# Design review: a nanobody against an AA1-like protein from Xylariales

The surface covered by the modelled nanobody was a stretch of β-strands and adjoining loops on an AA1-like domain-containing protein from Xylariales. It mixed hydrophobic side chains with serines, threonines and a few charged residues.

Target sequence: MQFSITFITAAIAGLSTAAPTLEERYVPGACGIHVTQYQKNQGGVGSEYKFTVTIKDAVDDIIGGIRDQAIADFQSTTVFSELPHSLVITVGSVDDDPVRFAYAGHIFSSSTGCSIGGYENGNREMDCGFTC

Starting nanobody (VHH): QVQLVESGGGMVQPGGSLRLSCAASGFTFGNYQMSWVRRAPGKGPEWVSDIDNDGVYIYYADSVKGRFTISRDNAKNTLYLQMNSLKPEDTALYYCVKLDVDGNLFIFSWGQGTQVTVSS

Structure prediction before any mutation:
């Protein structure tokens, strides 16, 4: 009946580093946005752009989003999340227009702090960072 | 009241140049992102270029990259668009646009526009 102090210490250290680290609804720092934009006038989309948005916190946990949301030209929608402020998204009227975001009074776009792909099969993808 | 007044449009031949200006008043110009947007006949508005409040970030539509240059002079409250190597496809009404957010809404303030016509 030997004390496995090393075994207990290793198990406790593993648990303390992995499982119960978050006491907030999200981990602040460098948050991410993933956006899929669906071109107008393709099957299942209609005459407005549609968007699927995922918001991730600083440790890549999903903390919000919206699916298949139509946004009319120059209109806005709020993307729901665990963040303390609303993320607002808007789009222009043509395929190559940037997607724009606002968070905590700061406006940024798919042209700023984002990697953005071209349209493939009617959709384009973008990944943006912002401070949360 | 926000006022945006575009000028410098006109008729030019293909390959020509124009410089558009936008005089801004009624807000602190240096605090806001500004854009040029164009509307060709029978088409929706197309974003041409963006510039952030201090000129650090600039966006161009692929159709104008290398030909158009956006700039701003915050001391004169003026936005500029230098357009070189103009093509018939550049024919449009060009608008100066201020971007803002009020609560959960983007607010776009538009000028009256200046006409650019490129024809042989």
């Amino acid at each position: 009946m030997q004390f496995s102090i090393t075994f207990i210490t290793a198990a406790i250290a593993g648990l303390s580093t992995a499982a119960p680290t978050l006491e907030e609804r999200y981990v602040p720092g460098a948050c991410g946005i993933h956006v899929t934009q669906y071109q107008k006038n393709q099957g299942g989309v209609g005459s407005e752009y549609k968007f699927t948005v995922t918001i991730k916190d600083a440790v890549d946990d999903i903390i919000g989003g919206i699916r298949d949301q139509a946004i009319a030209d120059f209109q806005s929608t709020t993307v729901f999340s665990e963040l303390p402020h609303s993320l607002v998204i808007t789009v222009g009227s043509v395929d190559d227009d940037p997607v724009r975001f606002a968070y905590a009074g700061h406006i940024f776009s798919s042209s700023t702090g984002c990697s953005i792909g071209g349209y493939e099969n009617g959709n384009r993808e973008m990944d943006c960072g912002f401070t949360c | 009241q926000v006022q945006l007044v575009e000028s410098g449009g006109g008729m030019v031949q293909p390959g020509g140049s124009l410089r558009l200006s936008c005089a801004a008043s009624g807000f602190t110009f240096g605090n806001y992102q500004m854009s040029w947007v164009r509307r060709a006949p029978g088409k929706g508005p197309e974003w041409v270029s963006d510039i952030d409040n201090d000129g650090v970030y600039i966006y161009y539509a692929d159709s104008v990259k290398g030909r158009f240059t956006i700039s701003r002079d915050n001391a004169k409250n003026t936005l500029y668009l230098q357009m070189n190597s103009l093509k018939p496809e550049d024919t449009a009404l060009y608008y100066c646009v201020k971007l803002d957010v009020d609560g959960n809404l983007f607010i776009f303030s538009w000028g009256q526009g200046t006409q650019v016509t490129v024809s042989s």

All structures and outcomes here were predicted by computation, and none was measured. Numbering is sequential along each chain, with no antibody scheme applied.

## 1. Y59L

The first mutant replaced binder Tyr59 in CDR2 with leucine. The starting design had no reliable pose, so the tyrosine's partners were unknown. Scoring Y59L suggested poorer binding to the target. The mutant could not be placed reliably either, leaving no structural explanation, and the starting design remained the current lead.

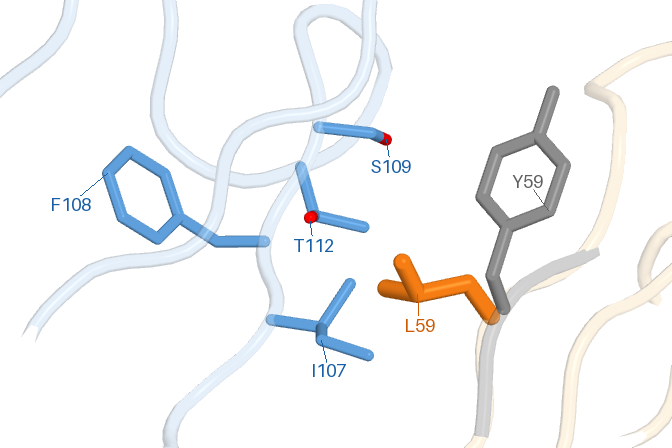
Y59L near target Ile107, Phe108, Ser109 and Thr112, with the old binder laid onto the new pose, the old side chain gray, the new one orange and target residues blue. In every panel, a dashed line is a polar contact in that particular model; the text follows the consensus of the predictions, so the two can differ.

## 2. F106Y

This change added a hydroxyl to binder Phe106 in CDR3, whose contacts were also unknown. Carrying F106Y, the binder was predicted to bind less well than the current lead. Its position stayed uncertain, and the change was dropped.

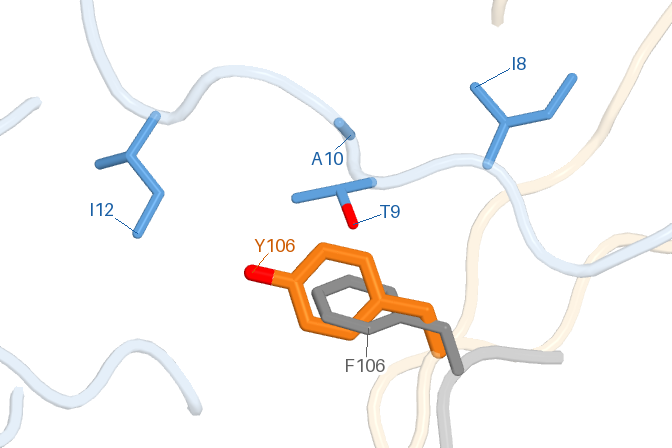
F106Y near target Ile8, Thr9, Ala10 and Ile12, with the old binder laid onto the new pose.

## 3. N104Q

Binder Asn104 in CDR3, with no assignable partners, was lengthened to glutamine. Against the current lead, the mutant's predicted binding was judged worse. No dependable pose emerged to show why, and asparagine stayed.

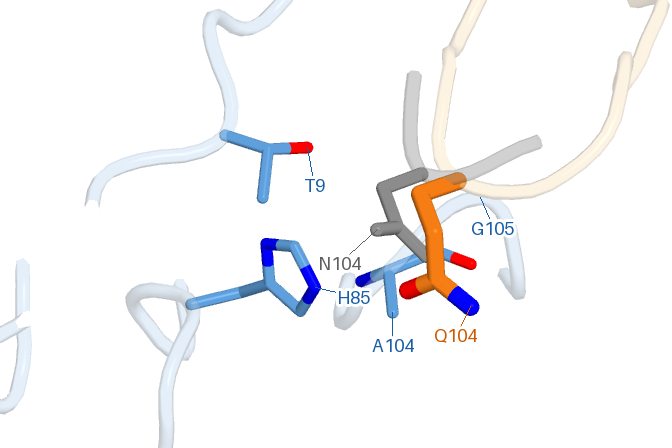
N104Q near target Thr9, His85, Ala104 and Gly105, with the old binder laid onto the new pose.

## 4. Q33F, Y57T and L105K

This mutant changed binder Gln33 in CDR1, Tyr57 in CDR2 and Leu105 in CDR3, none of which had defined contacts. Scoring the combination suggested better binding, and it became the current lead.

The binder now had a defined pose. Its Phe33 rested against target Ile107 and its Thr57 against target Thr112, while its Lys105 only grazed target Ser76 and Val88. An aromatic ring plausibly suited the hydrophobic isoleucine better than an amide did, but no single change could be credited.

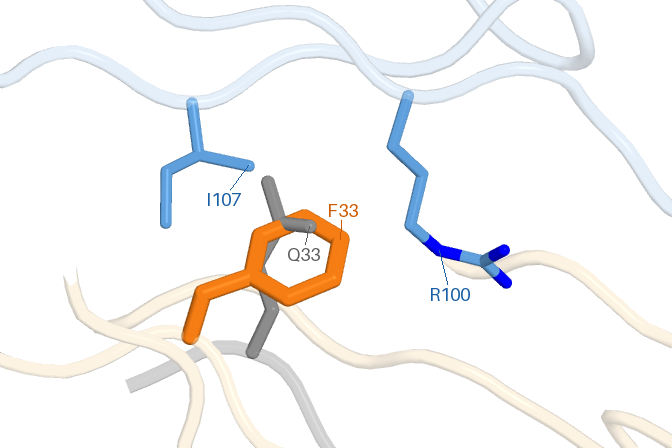
Q33F with target Arg100 and Ile107.

## 5. F106V

Valine replaced binder Phe106, which in the current lead lay against target Val88, Ile89, Thr90, Arg100, Phe101, Ala102 and Ile107. Its backbone also hydrogen-bonded to target Ser76. With F106V, the binder was severely impaired in predicted binding and lost its defined pose. A short, branched side chain probably could not cover so broad a patch, and phenylalanine was kept.

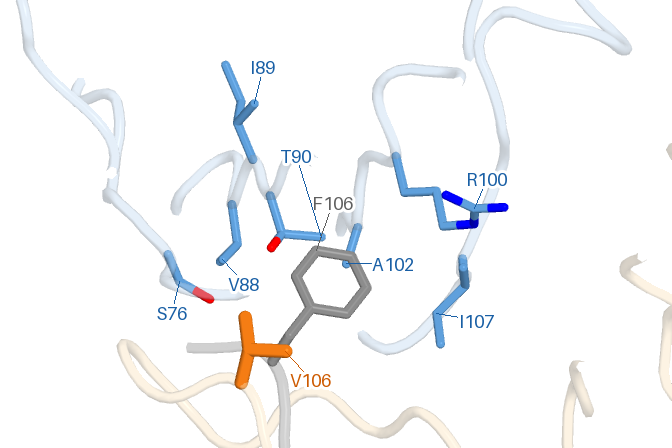
F106V laid onto the earlier pose, among target Ser76, Val88, Thr90, Arg100, Ala102 and Ile107.

## 6. F106Q

The same binder ring, seated on that largely nonpolar patch, was exchanged for glutamine. Compared with the current lead, this mutant's computed binding was judged far worse, and it was discarded. No reliable pose remained. Glutamine offered more reach than valine, but burying its amide there was probably costly.

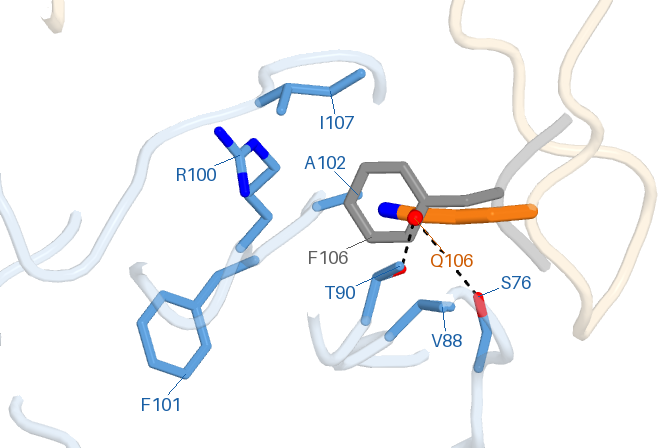
F106Q among target Ser76, Val88, Thr90, Arg100, Phe101, Ala102 and Ile107.

## 7. F108D

Binder Phe108 in CDR3, which leaned on target Phe74 and Thr90, became aspartate. Scoring F108D suggested much poorer binding, so the lead stood. The mutant had no settled position on the target. The likely cost was trading aromatic packing for a small, charged group that prefers water.

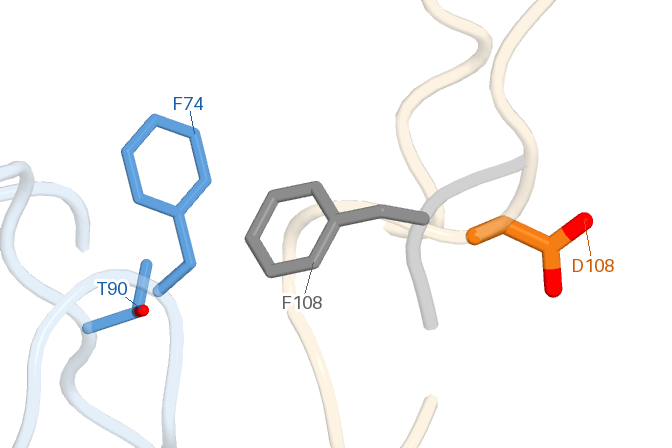
F108D laid onto the earlier pose, beside target Phe74 and Thr90.

## 8. V101M

Methionine replaced binder Val101, a CDR3 residue touching target Ala102 and Ile107. Carrying V101M, the binder was impaired in predicted binding relative to the current lead, and its pose became uncertain. Since both residues are hydrophobic, the longer side chain may simply have fitted less well. Valine was retained.

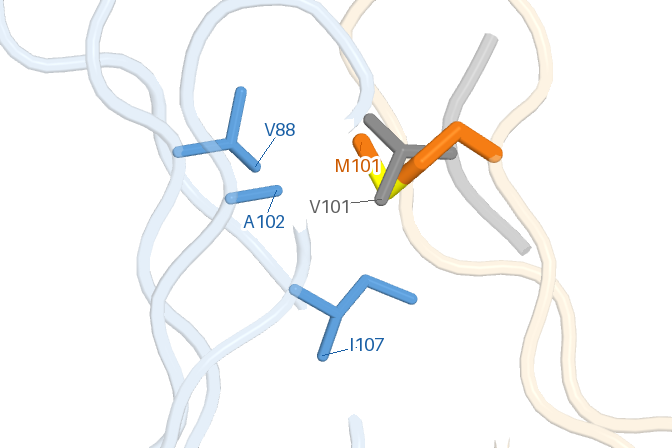
V101M with target Val88, Ala102 and Ile107.

## 9. F106Y

Tyrosine was tried again at binder position 106, now in a lead whose phenylalanine sat among target Val88, Ala102, Ile107 and their neighbours. Against that lead, the mutant's modelled binding was judged far worse, and it was set aside. It could not be placed with confidence. Because only a hydroxyl had been added, the site probably lacked room or a polar partner for it.

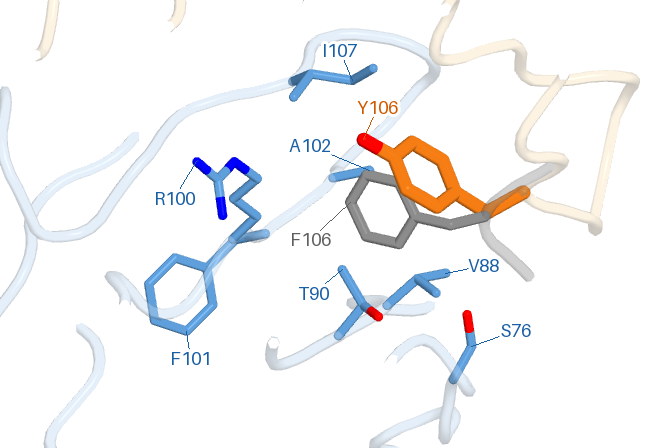
F106Y laid onto the earlier pose, among target Ser76, Val88, Thr90, Arg100, Ala102 and Ile107.

## 10. Y59T, D100M and K105V

These changes replaced binder Tyr59, which lay against target Pro98 and Ser111, and two marginal CDR3 residues. Binder Asp100 had brushed target Ile107, and binder Lys105 had grazed target Ser76 and Val88. Scoring the set suggested much poorer binding, and it was not carried forward.

No clear pose survived. Removing two charges might have altered the shape of CDR3, but the loss could not be assigned to any one change.

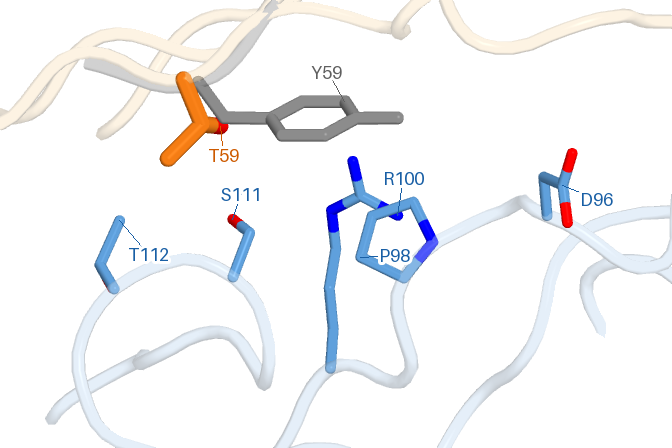
Y59T laid onto the earlier pose, near target Asp96, Pro98, Arg100, Ser111 and Thr112.

## 11. F106I

Isoleucine took the place of binder Phe106 on the patch around target Val88 and Ala102. With F106I, the binder was expected to bind far less well than the current lead, which was kept. The pose again became unreliable. Hydrophobicity alone was apparently insufficient, pointing to a need for the ring's size and flat shape.

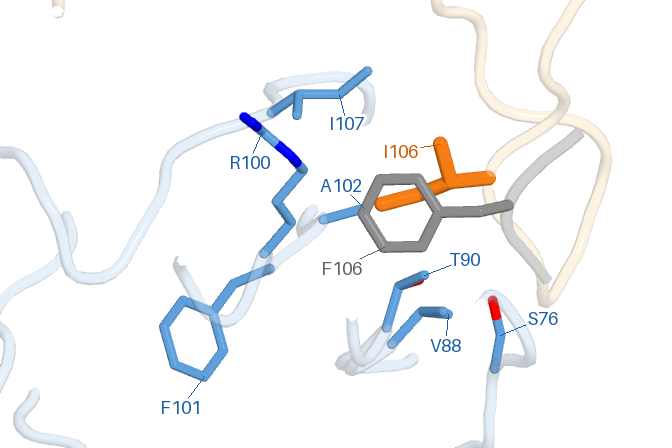
F106I among target Ser76, Val88, Thr90, Arg100, Phe101, Ala102 and Ile107.

## 12. N53Y

Binder Asn53 in CDR2, which had no consistent contact with the target, became tyrosine. The mutant's predicted binding was judged better, and it took over as the current lead.

Tyr53 lay against target His106 and hydrogen-bonded to the backbone of target Ile107. Elsewhere, binder Asn104 gained contact with target Thr78. The larger side chain probably bridged a gap that asparagine could not, extending the interface.

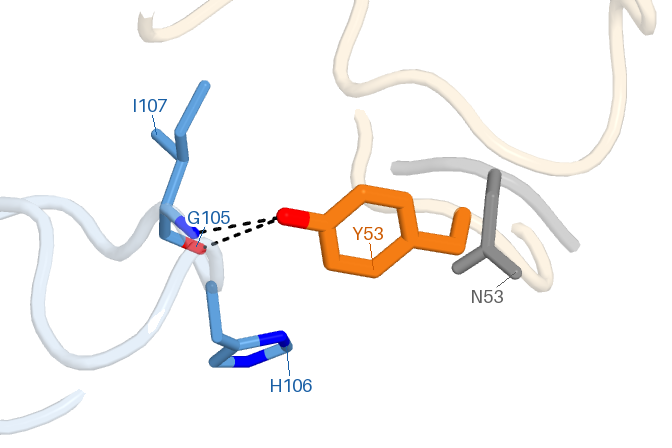
N53Y with target Gly105, His106 and Ile107.

## 13. S35Y, T57H and F106L

This mutant altered binder Ser35 in CDR1, which had no steady partner, binder Thr57, which touched target Thr112, and binder Phe106 on its hydrophobic patch. Scoring the three changes suggested much poorer binding, and all were dropped. There was no trustworthy pose to inspect. Earlier substitutions made the loss of Phe106 the main suspect, although the bulkier residues at 35 and 57 could have contributed.

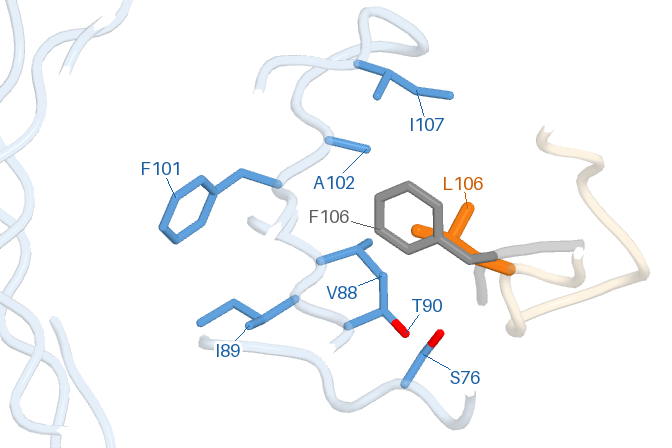
F106L laid onto the earlier pose, among target Ser76, Val88, Thr90, Phe101, Ala102 and Ile107.

## 14. Y59T

Threonine replaced binder Tyr59, this time as the only change, removing the ring that touched target Pro98 and Ser111. Carrying Y59T, the binder was improved in predicted binding and became the current lead.

Thr59 kept the contact with target Ser111 but lost Pro98, so the contacts did not explain the gain. A small polar residue may have sat more easily against this loop. The result also suggested that mutant 10 had suffered from its CDR3 changes, though it was built on a different lead.

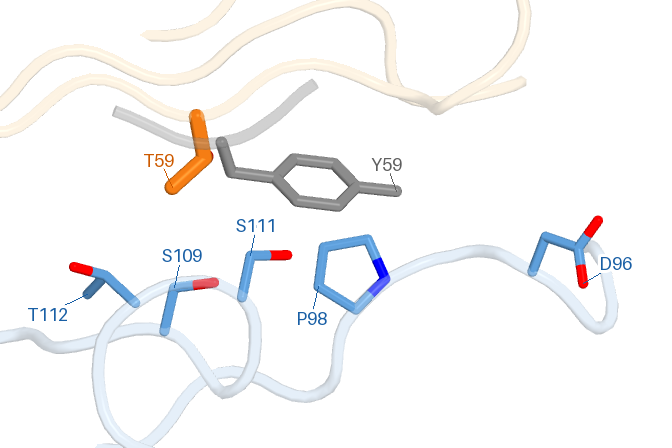
Y59T with target Asp96, Pro98, Ser109, Ser111 and Thr112.

## 15. T59Y, F106L and F108W

Binder Thr59, beside target Ser111, reverted to tyrosine. Leucine replaced binder Phe106 on the hydrophobic patch, and tryptophan replaced binder Phe108 against target Phe74 and Thr90. Relative to the current lead, computed binding was judged far worse, and the mutant was discarded.

Its placement was uncertain. The reversion undid a favorable change, and losing the ring at 106 was probably costly, so the tryptophan's own effect could not be read.

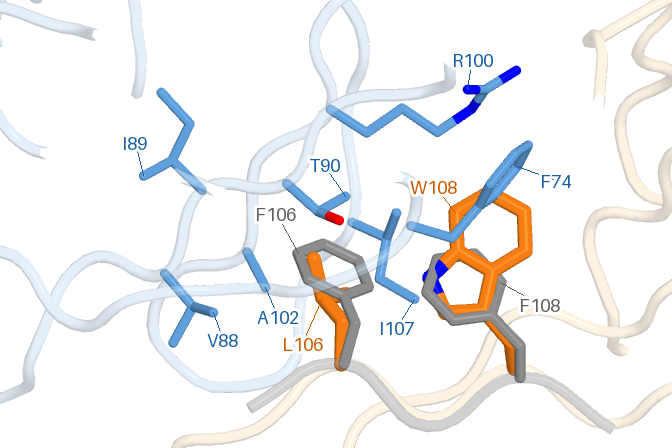
F106L and F108W with target Phe74, Val88, Ile89, Thr90, Arg100, Ala102 and Ile107.

## 16. F108W

Binder Phe108, still against target Phe74 and Thr90, was changed to tryptophan alone. Scoring F108W suggested better binding to the target, and the change was kept.

Trp108 preserved both contacts and added a hydrogen bond to target Thr90. The indole probably suited this spot by combining an aromatic face with an NH donor. Hydrogen bonds also appeared between binder Ser35 and target Arg100, and between binder Thr59 and target Ser111.

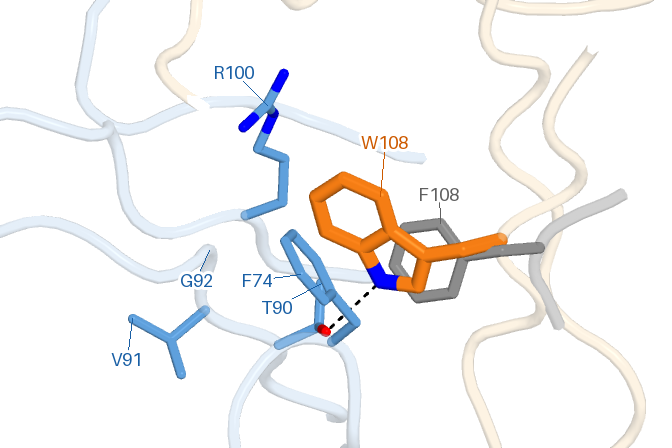
F108W with target Phe74, Thr90, Val91, Gly92 and Arg100.

## The resulting design

Mutant 16 was the best design overall, carrying Q33F, N53Y, Y57T, Y59T, L105K and F108W. It was predicted to bind far better than the start, with a confidently modelled interface.

Final sequence: QVQLVESGGGMVQPGGSLRLSCAASGFTFGNYFMSWVRRAPGKGPEWVSDIDYDGVTITYADSVKGRFTISRDNAKNTLYLQMNSLKPEDTALYYCVKLDVDGNKFIWSWGQGTQVTVSS

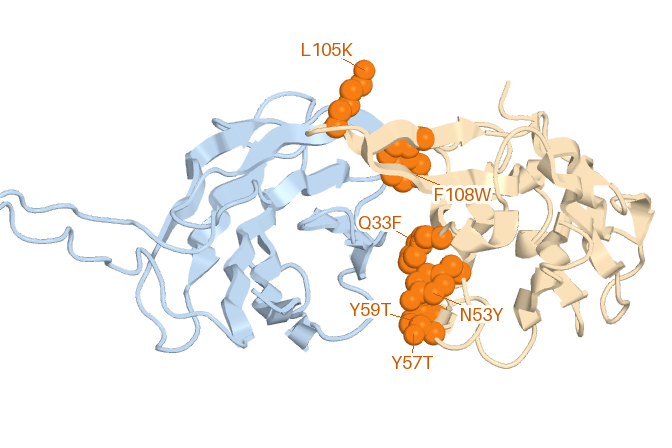
The final complex, with the target pale blue, the binder pale orange and side chains that differ from the start as orange spheres.

## What the predictions favored

The predictions favored a hydrophobic CDR3 laid across the target's strands. Binder position 106 called for phenylalanine over target Val88, Ala102, Ile107 and their neighbours. Position 108 called for an aromatic residue against target Phe74 and Thr90, preferably tryptophan, and at 101 compact valine outperformed methionine.

In CDR2, threonine was preferred to tyrosine at 59. Tyrosine was favored at 53, although its contacts were not among those of the final model. Binder Phe33 and Thr57 kept their partners but were never tested alone.

Other modelled contacts also lacked individual tests. Target Arg100 formed a salt bridge with binder Asp50, a hydrogen bond with binder Ser35 and a packing contact with binder Leu99. In the binder's framework, Pro45 and Trp110 touched target Phe74, while Pro45, Glu46 and Trp47 ran along the target loop from Ser93 to Pro98.

Above all, the predictions argued against replacing binder Phe106, even with tyrosine or isoleucine, and against aspartate at 108. They favored keeping the hydrophobic core intact and adding hydrogen bonds around it.